# Mutating a nanobody against an anti-sigma factor antagonist

The target is an anti-sigma factor antagonist from Bacillota, or possibly one domain of it.

Target sequence: MSFQIEKFIEDKKVRIVPVGDLDIVNSKGFKDEVLKLMDENQEILIDGEKLDYMDSTGLGVLISLYKKAKSTNSKLRLTKLKPNIYKLLDITGLNNVFEII

Starting nanobody, numbered sequentially along the chain: QVQLVESGGGSVQAGGSLRLSCAASGSISSFMAMGWFRQAPGKEREGVAALLVGVELPYYADSVKGRFTVSLDNAKNTVYLQMNSLKPEDTALYYCAAGSDFSIDPLPPEVYDYWGQGTQVTVSA

Predicted structure:
């Protein structure tokens, strides 16, 4: 299954829907795409409804996005995380760092 | 290019305290992790404490938990290691390191790209 990114943009807000597995193969491309969107938007919502899997490289991407959001005073939120994704955040303590709605 | 310079080492009696500093010449905000390592004579370099930069999550080796504290001052580009209740087993050359890649376990040295030259800590009985 190939990885894809669905994007919905309105009024400097963007909802980003990663589709499939966020791993070493896809992480750089996903990071670069989202960082570019963050340059032009104030609110970023990463919707995990179609995100099936994420490993440590994916966590590194999320941390990079968090750092970018802080540096630009933009808002980064996560939503609709599947249980396996949420568990990965929980065991690393990152569930207390990210705003999950 | 980033240079890391450790300071604060020295000699202390068991039960004492030392605070190590690691000043970075470049911006540490671009790194994912900064860590403290140590190497005693005849032993392998081991991770002591590490910090995920930006989110400030600390990690500690079991041998130092409750005694050592890692912290960061972003304004001064400096990472600290507060070492309390020091033991002779803590005697080692202590290194500061910085890495660009995320790891769930940032204590292994393999995740770090930049290293300081080290500062000696000697704890006498």
């Amino acid at each position: 299954m190939s990885f894809q990114i669905e994007k919905f943009i309105e009024d400097k807000k963007v909802r980003i829907v990663p589709v499939g597995d966020l791993d070493i193969v896809n992480s750089k491309g996903f990071k670069d795409e989202v960082l570019k969107l963050m340059d032009e938007n104030q609110e970023i919502l990463i919707d995990g409804e179609k995100l099936d899997y994420m490993d440590s490289t994916g966590l590194g991407v999320l941390i990079s996005l968090y750092k970018k959001a802080k540096s630009t005073n933009s808002k980064l939120r996560l939503t609709k995380l599947k249980p396996n994704i949420y568990k990965l955040l929980d065991i690393t303590g990152l569930n207390n760092v990210f705003e999950i709605i | 290019q980033v240079q890391l310079v450790e300071s604060g080492g020295g000699s202390v009696q068991a039960g004492g305290s030392l605070r190590l500093s690691c000043a970075a010449s470049g911006s540490i905000s671009s790194f994912m992790a900064m860590g403290w390592f140590r190497q005693a004579p005849g032993k392998e370099r081991e991770g002591v404490a590490a910090l995920l930069v930006g989110v400030e999550l600390p990690y500690y080796a079991d041998s130092v938990k409750g005694r050592f504290t890692v912290s960061l001052d972003n304004a001064k580009n400096t990472v600290y290691l507060q070492m309390n209740s020091l033991k002779p087993e803590d005697t080692a050359l202590y290194y500061c390191a910085a890495g660009s890649d995320f790891s769930i376990d940032p204590l292994p040295p393999e995740v770090y790209d930049y290293w300081g030259q080290g500062t000696q800590v000697t704890v006498s009985a």

All structures here are computed, and every statement about binding is a prediction drawn from those models, not a measurement.

## The CDR3 and CDR2 loops

The first variant carries F102H in the nanobody's CDR3. The starting design has no reliable bound pose, so Phe102 has no contacts to report. The predicted effect is negative, and the start remains the parent sequence. The histidine variant cannot be placed reliably either, so contacts offer no explanation.

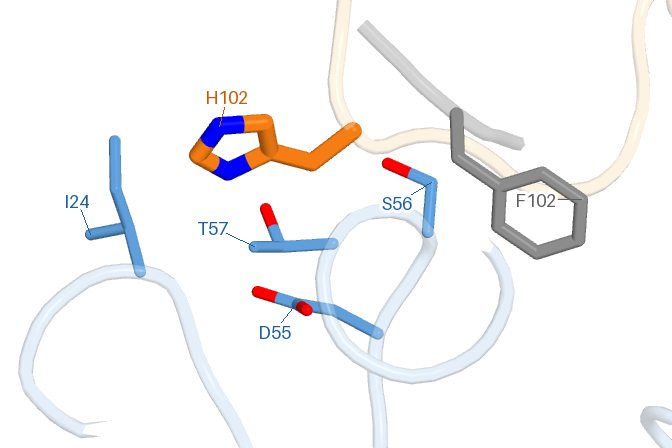
F102H near target Ile24, Asp55, Ser56 and Thr57, with the old binder laid onto the new pose, the old side chain gray, the new one orange and target residues blue. Throughout, dashed lines are the polar contacts of just the one model drawn; the text goes by what most predictions agree on, which may be fewer bonds.

Next, G54S and L57V go into CDR2 together, again with no known partners for the old residues. Predicted affinity is about the same, and neither is kept. The pose is still uncertain, so this says little about either position.

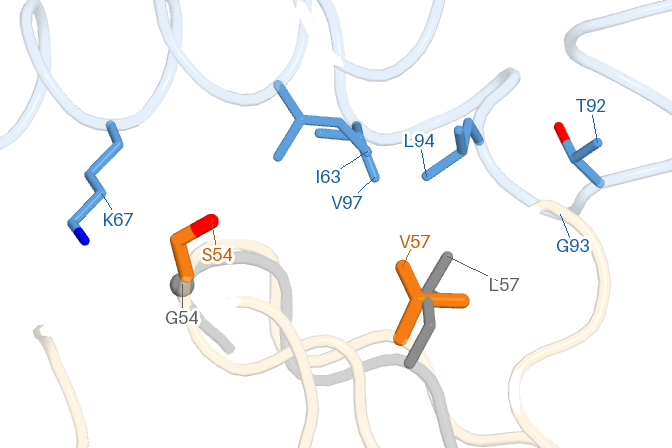
G54S and L57V with target Ile63, Lys67, Thr92, Gly93, Leu94 and Val97.

F102M returns to CDR3, replacing the still unplaced phenylalanine with methionine. This is predicted to boost binding greatly, and the variant becomes the parent sequence. A credible pose now appears, with Met102 lying against the target's Ser56, Leu59, Gly60 and Ile63. These form a largely nonpolar helical surface, where the glycine leaves room for a visiting side chain. Flexible, hydrophobic methionine probably follows that surface better than the rigid ring of phenylalanine or the more polar ring of histidine.

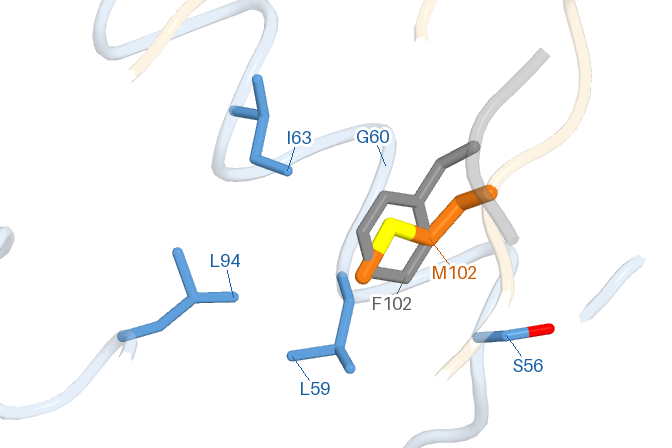
F102M with target Ser56, Leu59, Gly60, Ile63 and Leu94.

## The CDR1 edge and the CDR2 face

In CDR1, S29E replaces a serine whose backbone forms a hydrogen bond with the target's Lys67. Predicted affinity is essentially unchanged, so the serine stays. Glu29 makes the same backbone bond, which needs no particular side chain. An acid near a lysine might suggest a salt bridge, but none appears.

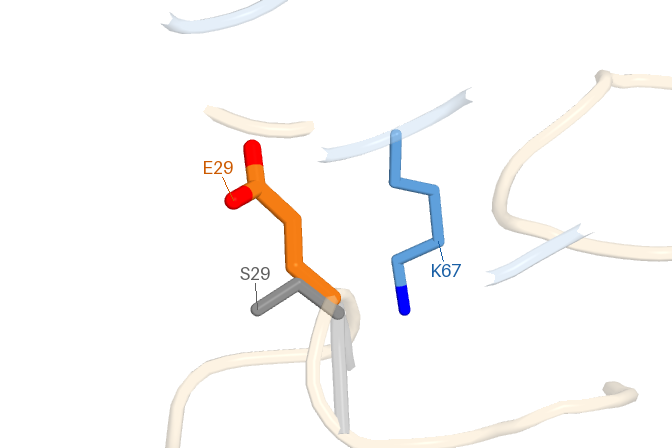
S29E beside target Lys67.

V55T alters a CDR2 valine that rests against the target's Ile63, Tyr66, Leu94 and Val97. Predicted affinity is much lower, and the mutation is dropped. The model no longer settles on a pose. Threonine has nearly valine's shape, with a hydroxyl in place of one methyl, so the likely trouble is a polar group on a hydrophobic patch, at least as the loop sits in this parent sequence.

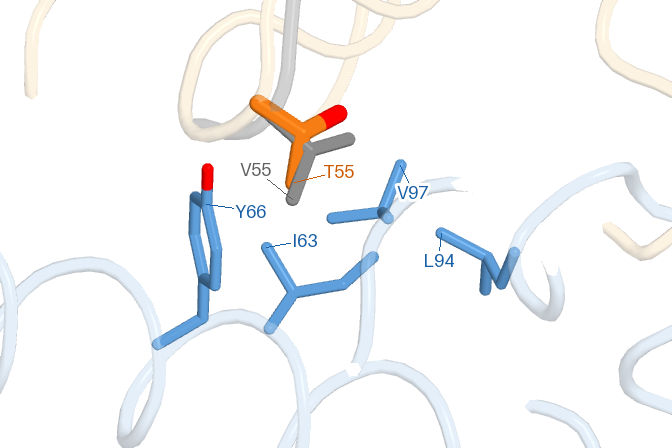
V55T with target Ile63, Tyr66, Leu94 and Val97.

Further along CDR2, Y59I swaps out a tyrosine that hydrogen-bonds to the backbone of the target's Thr92. The predicted effect is strongly negative, and the parent sequence stands. No dependable pose remains. Isoleucine is shorter and has no polar group in its side chain, so it presumably cannot replace that bond.

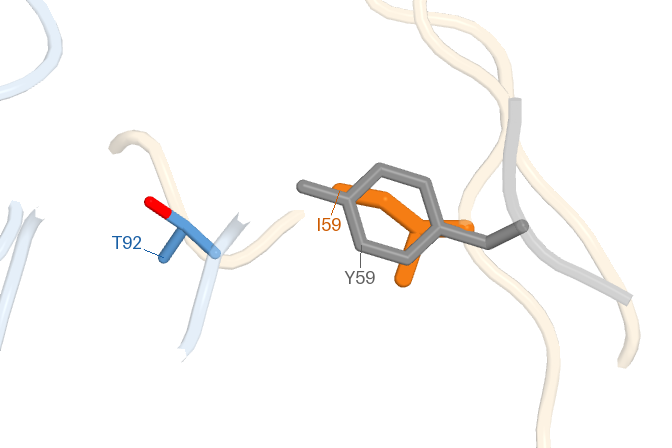
Y59I near target Thr92.

L52T and G54R come as a pair. The nanobody's Leu52 only grazes target Ile63, while its Gly54 brushes Ile63, Tyr66 and Lys67. Together the mutations are predicted to diminish binding sharply, and both are discarded. The pose becomes unreliable. Arginine may crowd a tight spot and bring positive charge close to Lys67, or threonine may support the loop less well than leucine. The pair does not separate these possibilities.

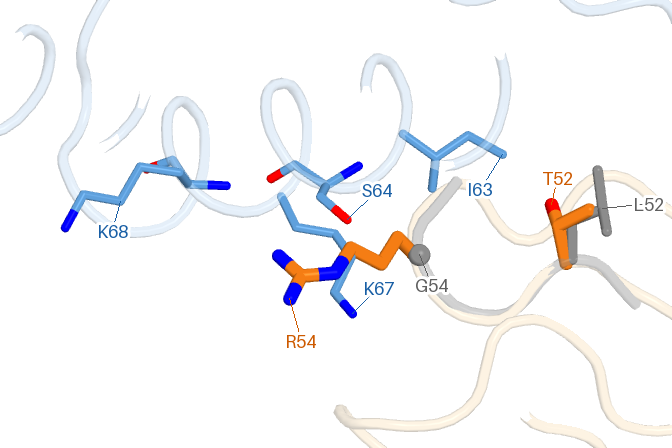
G54R and L52T laid onto the earlier design's pose, near target Ile63, Ser64, Lys67 and Lys68.

Y59N puts asparagine in place of the tyrosine bonded to the target's Thr92 backbone. Predicted affinity falls a long way, so Tyr59 is retained. Once again the nanobody cannot be placed with confidence. Asparagine can form hydrogen bonds but is much shorter than tyrosine, which suggests that polarity alone is not enough and that reach or the ring also matters.

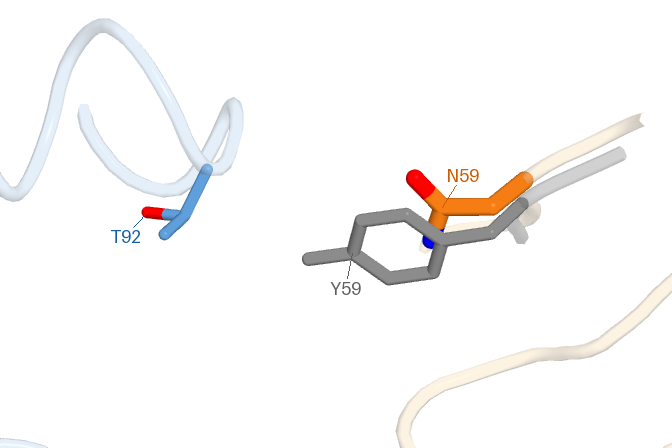
Y59N near target Thr92.

## The base of CDR3 and the Lys67 side

G99I adds a branched side chain at the base of CDR3, where the glycine has no consistent contact with the target. Predicted affinity is higher, and this becomes the new parent sequence. Ile99 has no consistent target contact either, but the nanobody's Tyr59 now packs against target Thr92. The effect is probably indirect: replacing a flexible glycine may steady CDR3 or shift how the loops sit together.

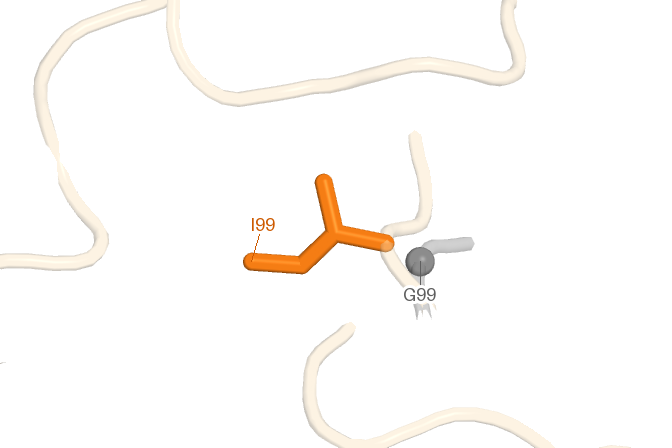
G99I, with no target residue close enough to be drawn.

S29E is tried on this parent sequence, where Ser29 still bonds through its backbone to target Lys67. The predicted effect is neutral, and the mutation is not adopted. Glutamate preserves the backbone bond and adds no new contact.

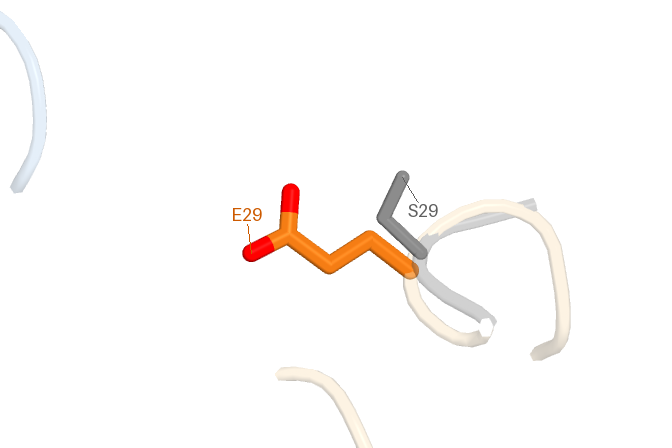
S29E, with no target residue close enough to be drawn.

The next variant combines G54A and V55T in CDR2. Beforehand, Gly54 lightly touches the target's Ile63, Tyr66 and Lys67, and Val55 sits against Ile63, Tyr66 and Val97. The pair is predicted to boost binding, and both mutations are carried forward. Ala54 now packs against Lys67, plausibly using its methyl to meet the lysine's hydrocarbon stem. Thr55 keeps Tyr66 and Val97 but gives up Ile63, and the nanobody's Tyr59 loses its extra packing on Thr92.

V55T alone was strongly unfavorable earlier, so its effect seems to depend on context. Ala54, the inherited Ile99 or both may seat the loop in a way that accommodates the hydroxyl. Neither member of the pair can be credited with the gain on its own.

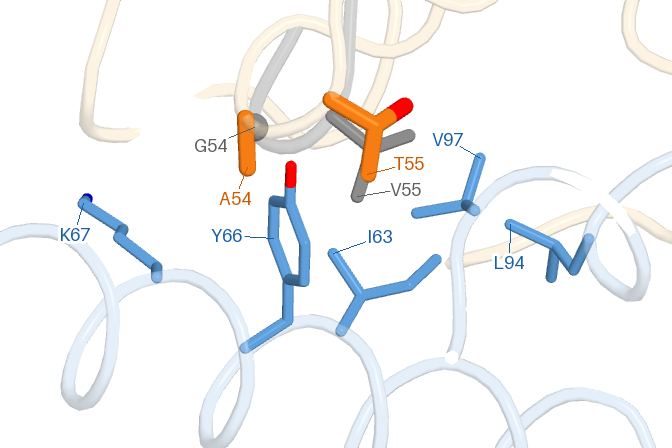
G54A and V55T with target Ile63, Tyr66, Lys67, Leu94 and Val97.

With CDR2 updated, S29E again replaces the serine whose backbone meets target Lys67. Predicted affinity holds about level, and the parent sequence is unchanged. The same hydrogen bond persists, so the nearby Ala54 has evidently not given the glutamate a useful role.

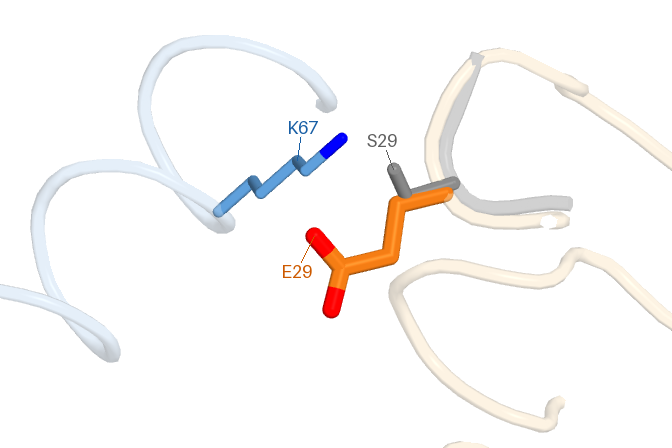
S29E next to target Lys67.

## Around target Gly60, Ile63 and Thr92

Y59Q in CDR2 is paired with S103N in CDR3. Tyr59 supplies the hydrogen bond to the target's Thr92 backbone, whereas Ser103 has no lasting target contact. The predicted effect is heavily negative, and neither mutation is kept. There is no trustworthy pose to inspect. Losing the tyrosine is the likelier cause, given the isoleucine and asparagine variants at that position, although S103N may contribute.

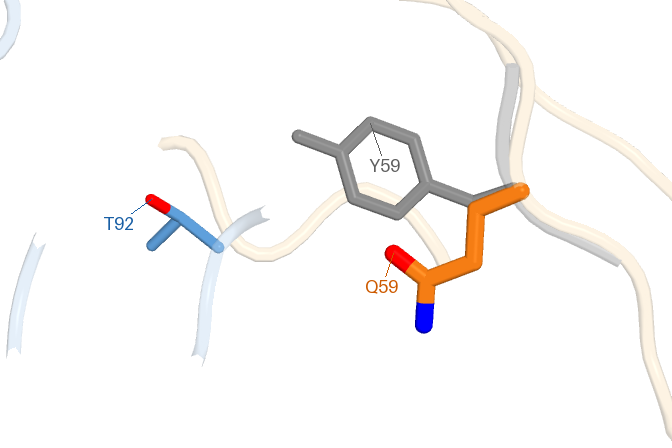
Y59Q laid onto the earlier design's pose, near target Thr92.

M32A and S103G shorten two nanobody side chains. Met32 in CDR1 lies against the target's Gly60 and Ile63, while Ser103 has no regular partner on the target. Predicted affinity is far lower, so the parent sequence stays. The model loses its well-defined pose. Alanine could leave a gap over the target helix and glycine could loosen CDR3, but this variant cannot apportion the loss.

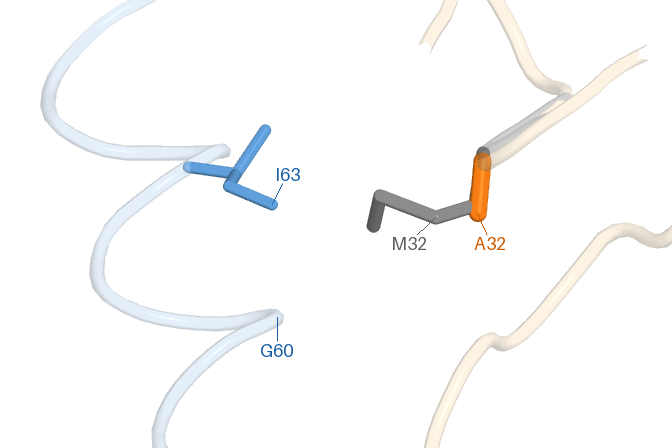
M32A laid onto the earlier design's pose, near target Gly60 and Ile63.

S29D puts a shorter acid at the CDR1 position whose backbone bonds to target Lys67. Predicted binding is much the same, and serine is retained. Asp29 keeps that bond, just as glutamate did, supporting the idea that the main chain does the work here.

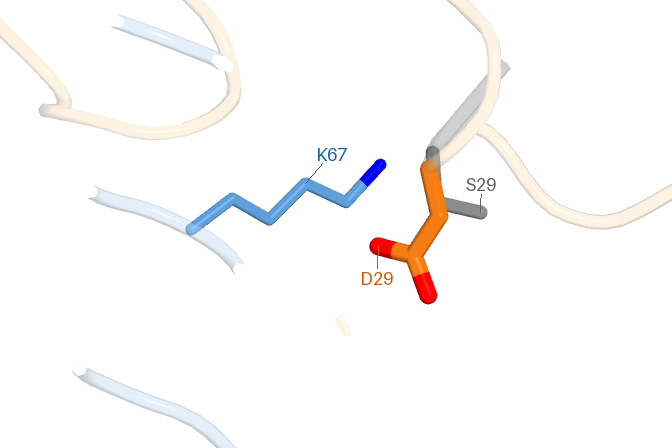
S29D beside target Lys67.

M102G and I104S both change CDR3. Met102 covers the target's Ser56, Leu59, Gly60 and Ile63, and Ile104 leans on its Ser56 and Thr92. The combination is predicted to diminish binding severely and is set aside. No convincing pose survives. Removing so much nonpolar surface probably deprives CDR3 of its hold, though the share due to each mutation is unknown.

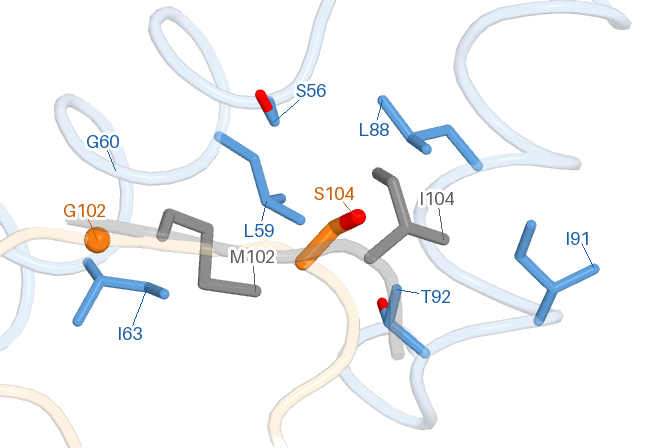
M102G and I104S with target Ser56, Leu59, Gly60, Ile63, Leu88, Ile91 and Thr92.

M32A now appears alone, trimming the methionine that packs against target Gly60 and Ile63. Predicted affinity drops steeply, and Met32 stays. Ala32 makes no sustained contact with the target, probably because a methyl cannot span the distance. This mutation is therefore enough to cause a large predicted loss without S103G.

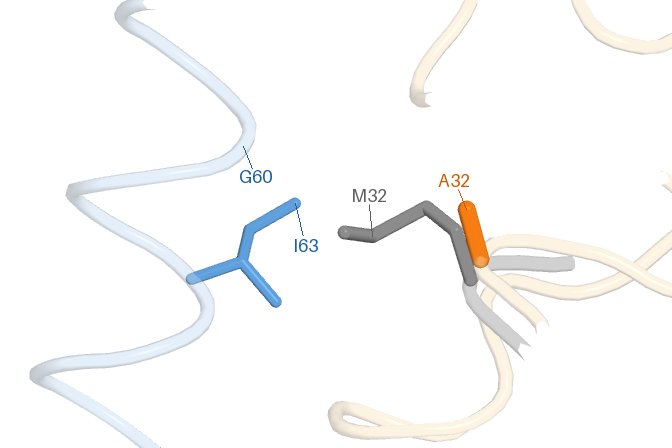
M32A with target Gly60 and Ile63.

S29N is combined with L57Y. The nanobody's Ser29 has its backbone bond to target Lys67, and its Leu57 in CDR2 nestles against the target's loop residue Gly93 and helical Leu94 and Val97. The predicted effect is strongly negative, and the pair is not adopted. Asn29 preserves the backbone bond, while Tyr57 contacts Thr92 and Gly93 and no longer packs on Leu94 or Val97. The larger ring may fit poorly where leucine sat. Since other substitutions at position 29 made little difference, L57Y is the likelier cause, though it is not tested alone.

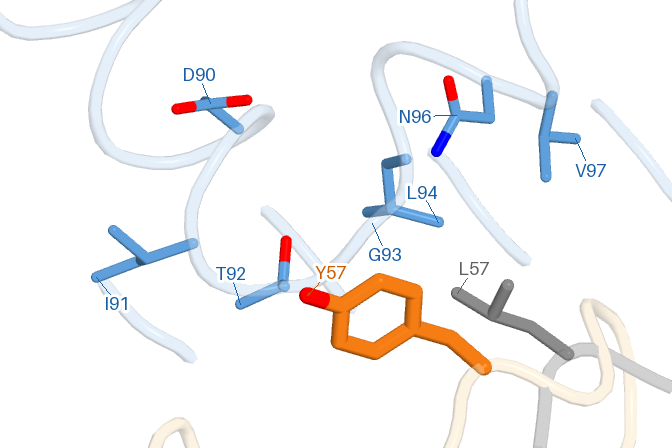
L57Y with target Asp90, Ile91, Thr92, Gly93, Leu94, Asn96 and Val97.

## What this target wants from a binder

The best design carries G54A, V55T, G99I and F102M. Its predicted affinity is much higher than that of the start, although the modelled interface is only moderately certain.

Final sequence: QVQLVESGGGSVQAGGSLRLSCAASGSISSFMAMGWFRQAPGKEREGVAALLVATELPYYADSVKGRFTVSLDNAKNTVYLQMNSLKPEDTALYYCAAISDMSIDPLPPEVYDYWGQGTQVTVSA

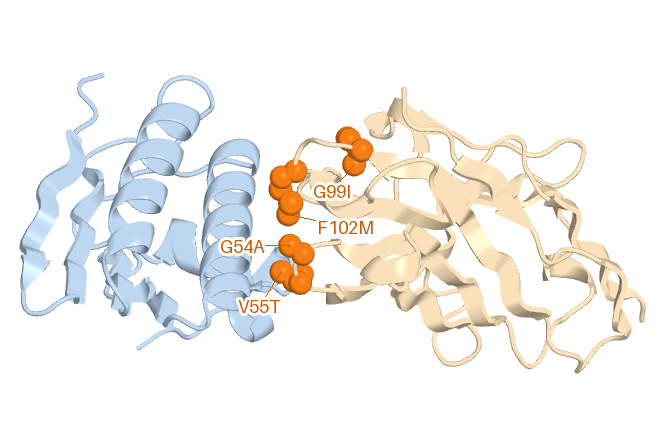
The final complex, with the target pale blue, the binder pale orange and side chains that differ from the start shown as orange spheres.

The predictions favor long, flexible, hydrophobic side chains over the target helix bearing Gly60 and Ile63. The nanobody's Met102 and Met32 fill this role, and each is supported by a single mutation. Ile104 extends the packing to target Ser56 and Thr92, though its contribution is not isolated. Behind these contacts, isoleucine is preferred to glycine at nanobody position 99.

In CDR2, the models favor Tyr59 for its hydrogen bond to the target's Thr92 backbone, and an aliphatic Leu57 against target Gly93, Leu94 and Val97. A small Ala54 beside target Lys67 works together with Thr55 against target Tyr66 and Val97, but that threonine should not be assumed to transfer to other backgrounds. Nanobody position 29 binds through its backbone and accepts either acid with no predicted gain.

The predictions argue against shortening Met32, replacing Tyr59, putting phenylalanine or histidine at 102, or stripping the hydrophobic side chains from 102 and 104 together. Bulky residues at nanobody positions 54 and 57 also look risky, though that evidence comes only from paired mutations.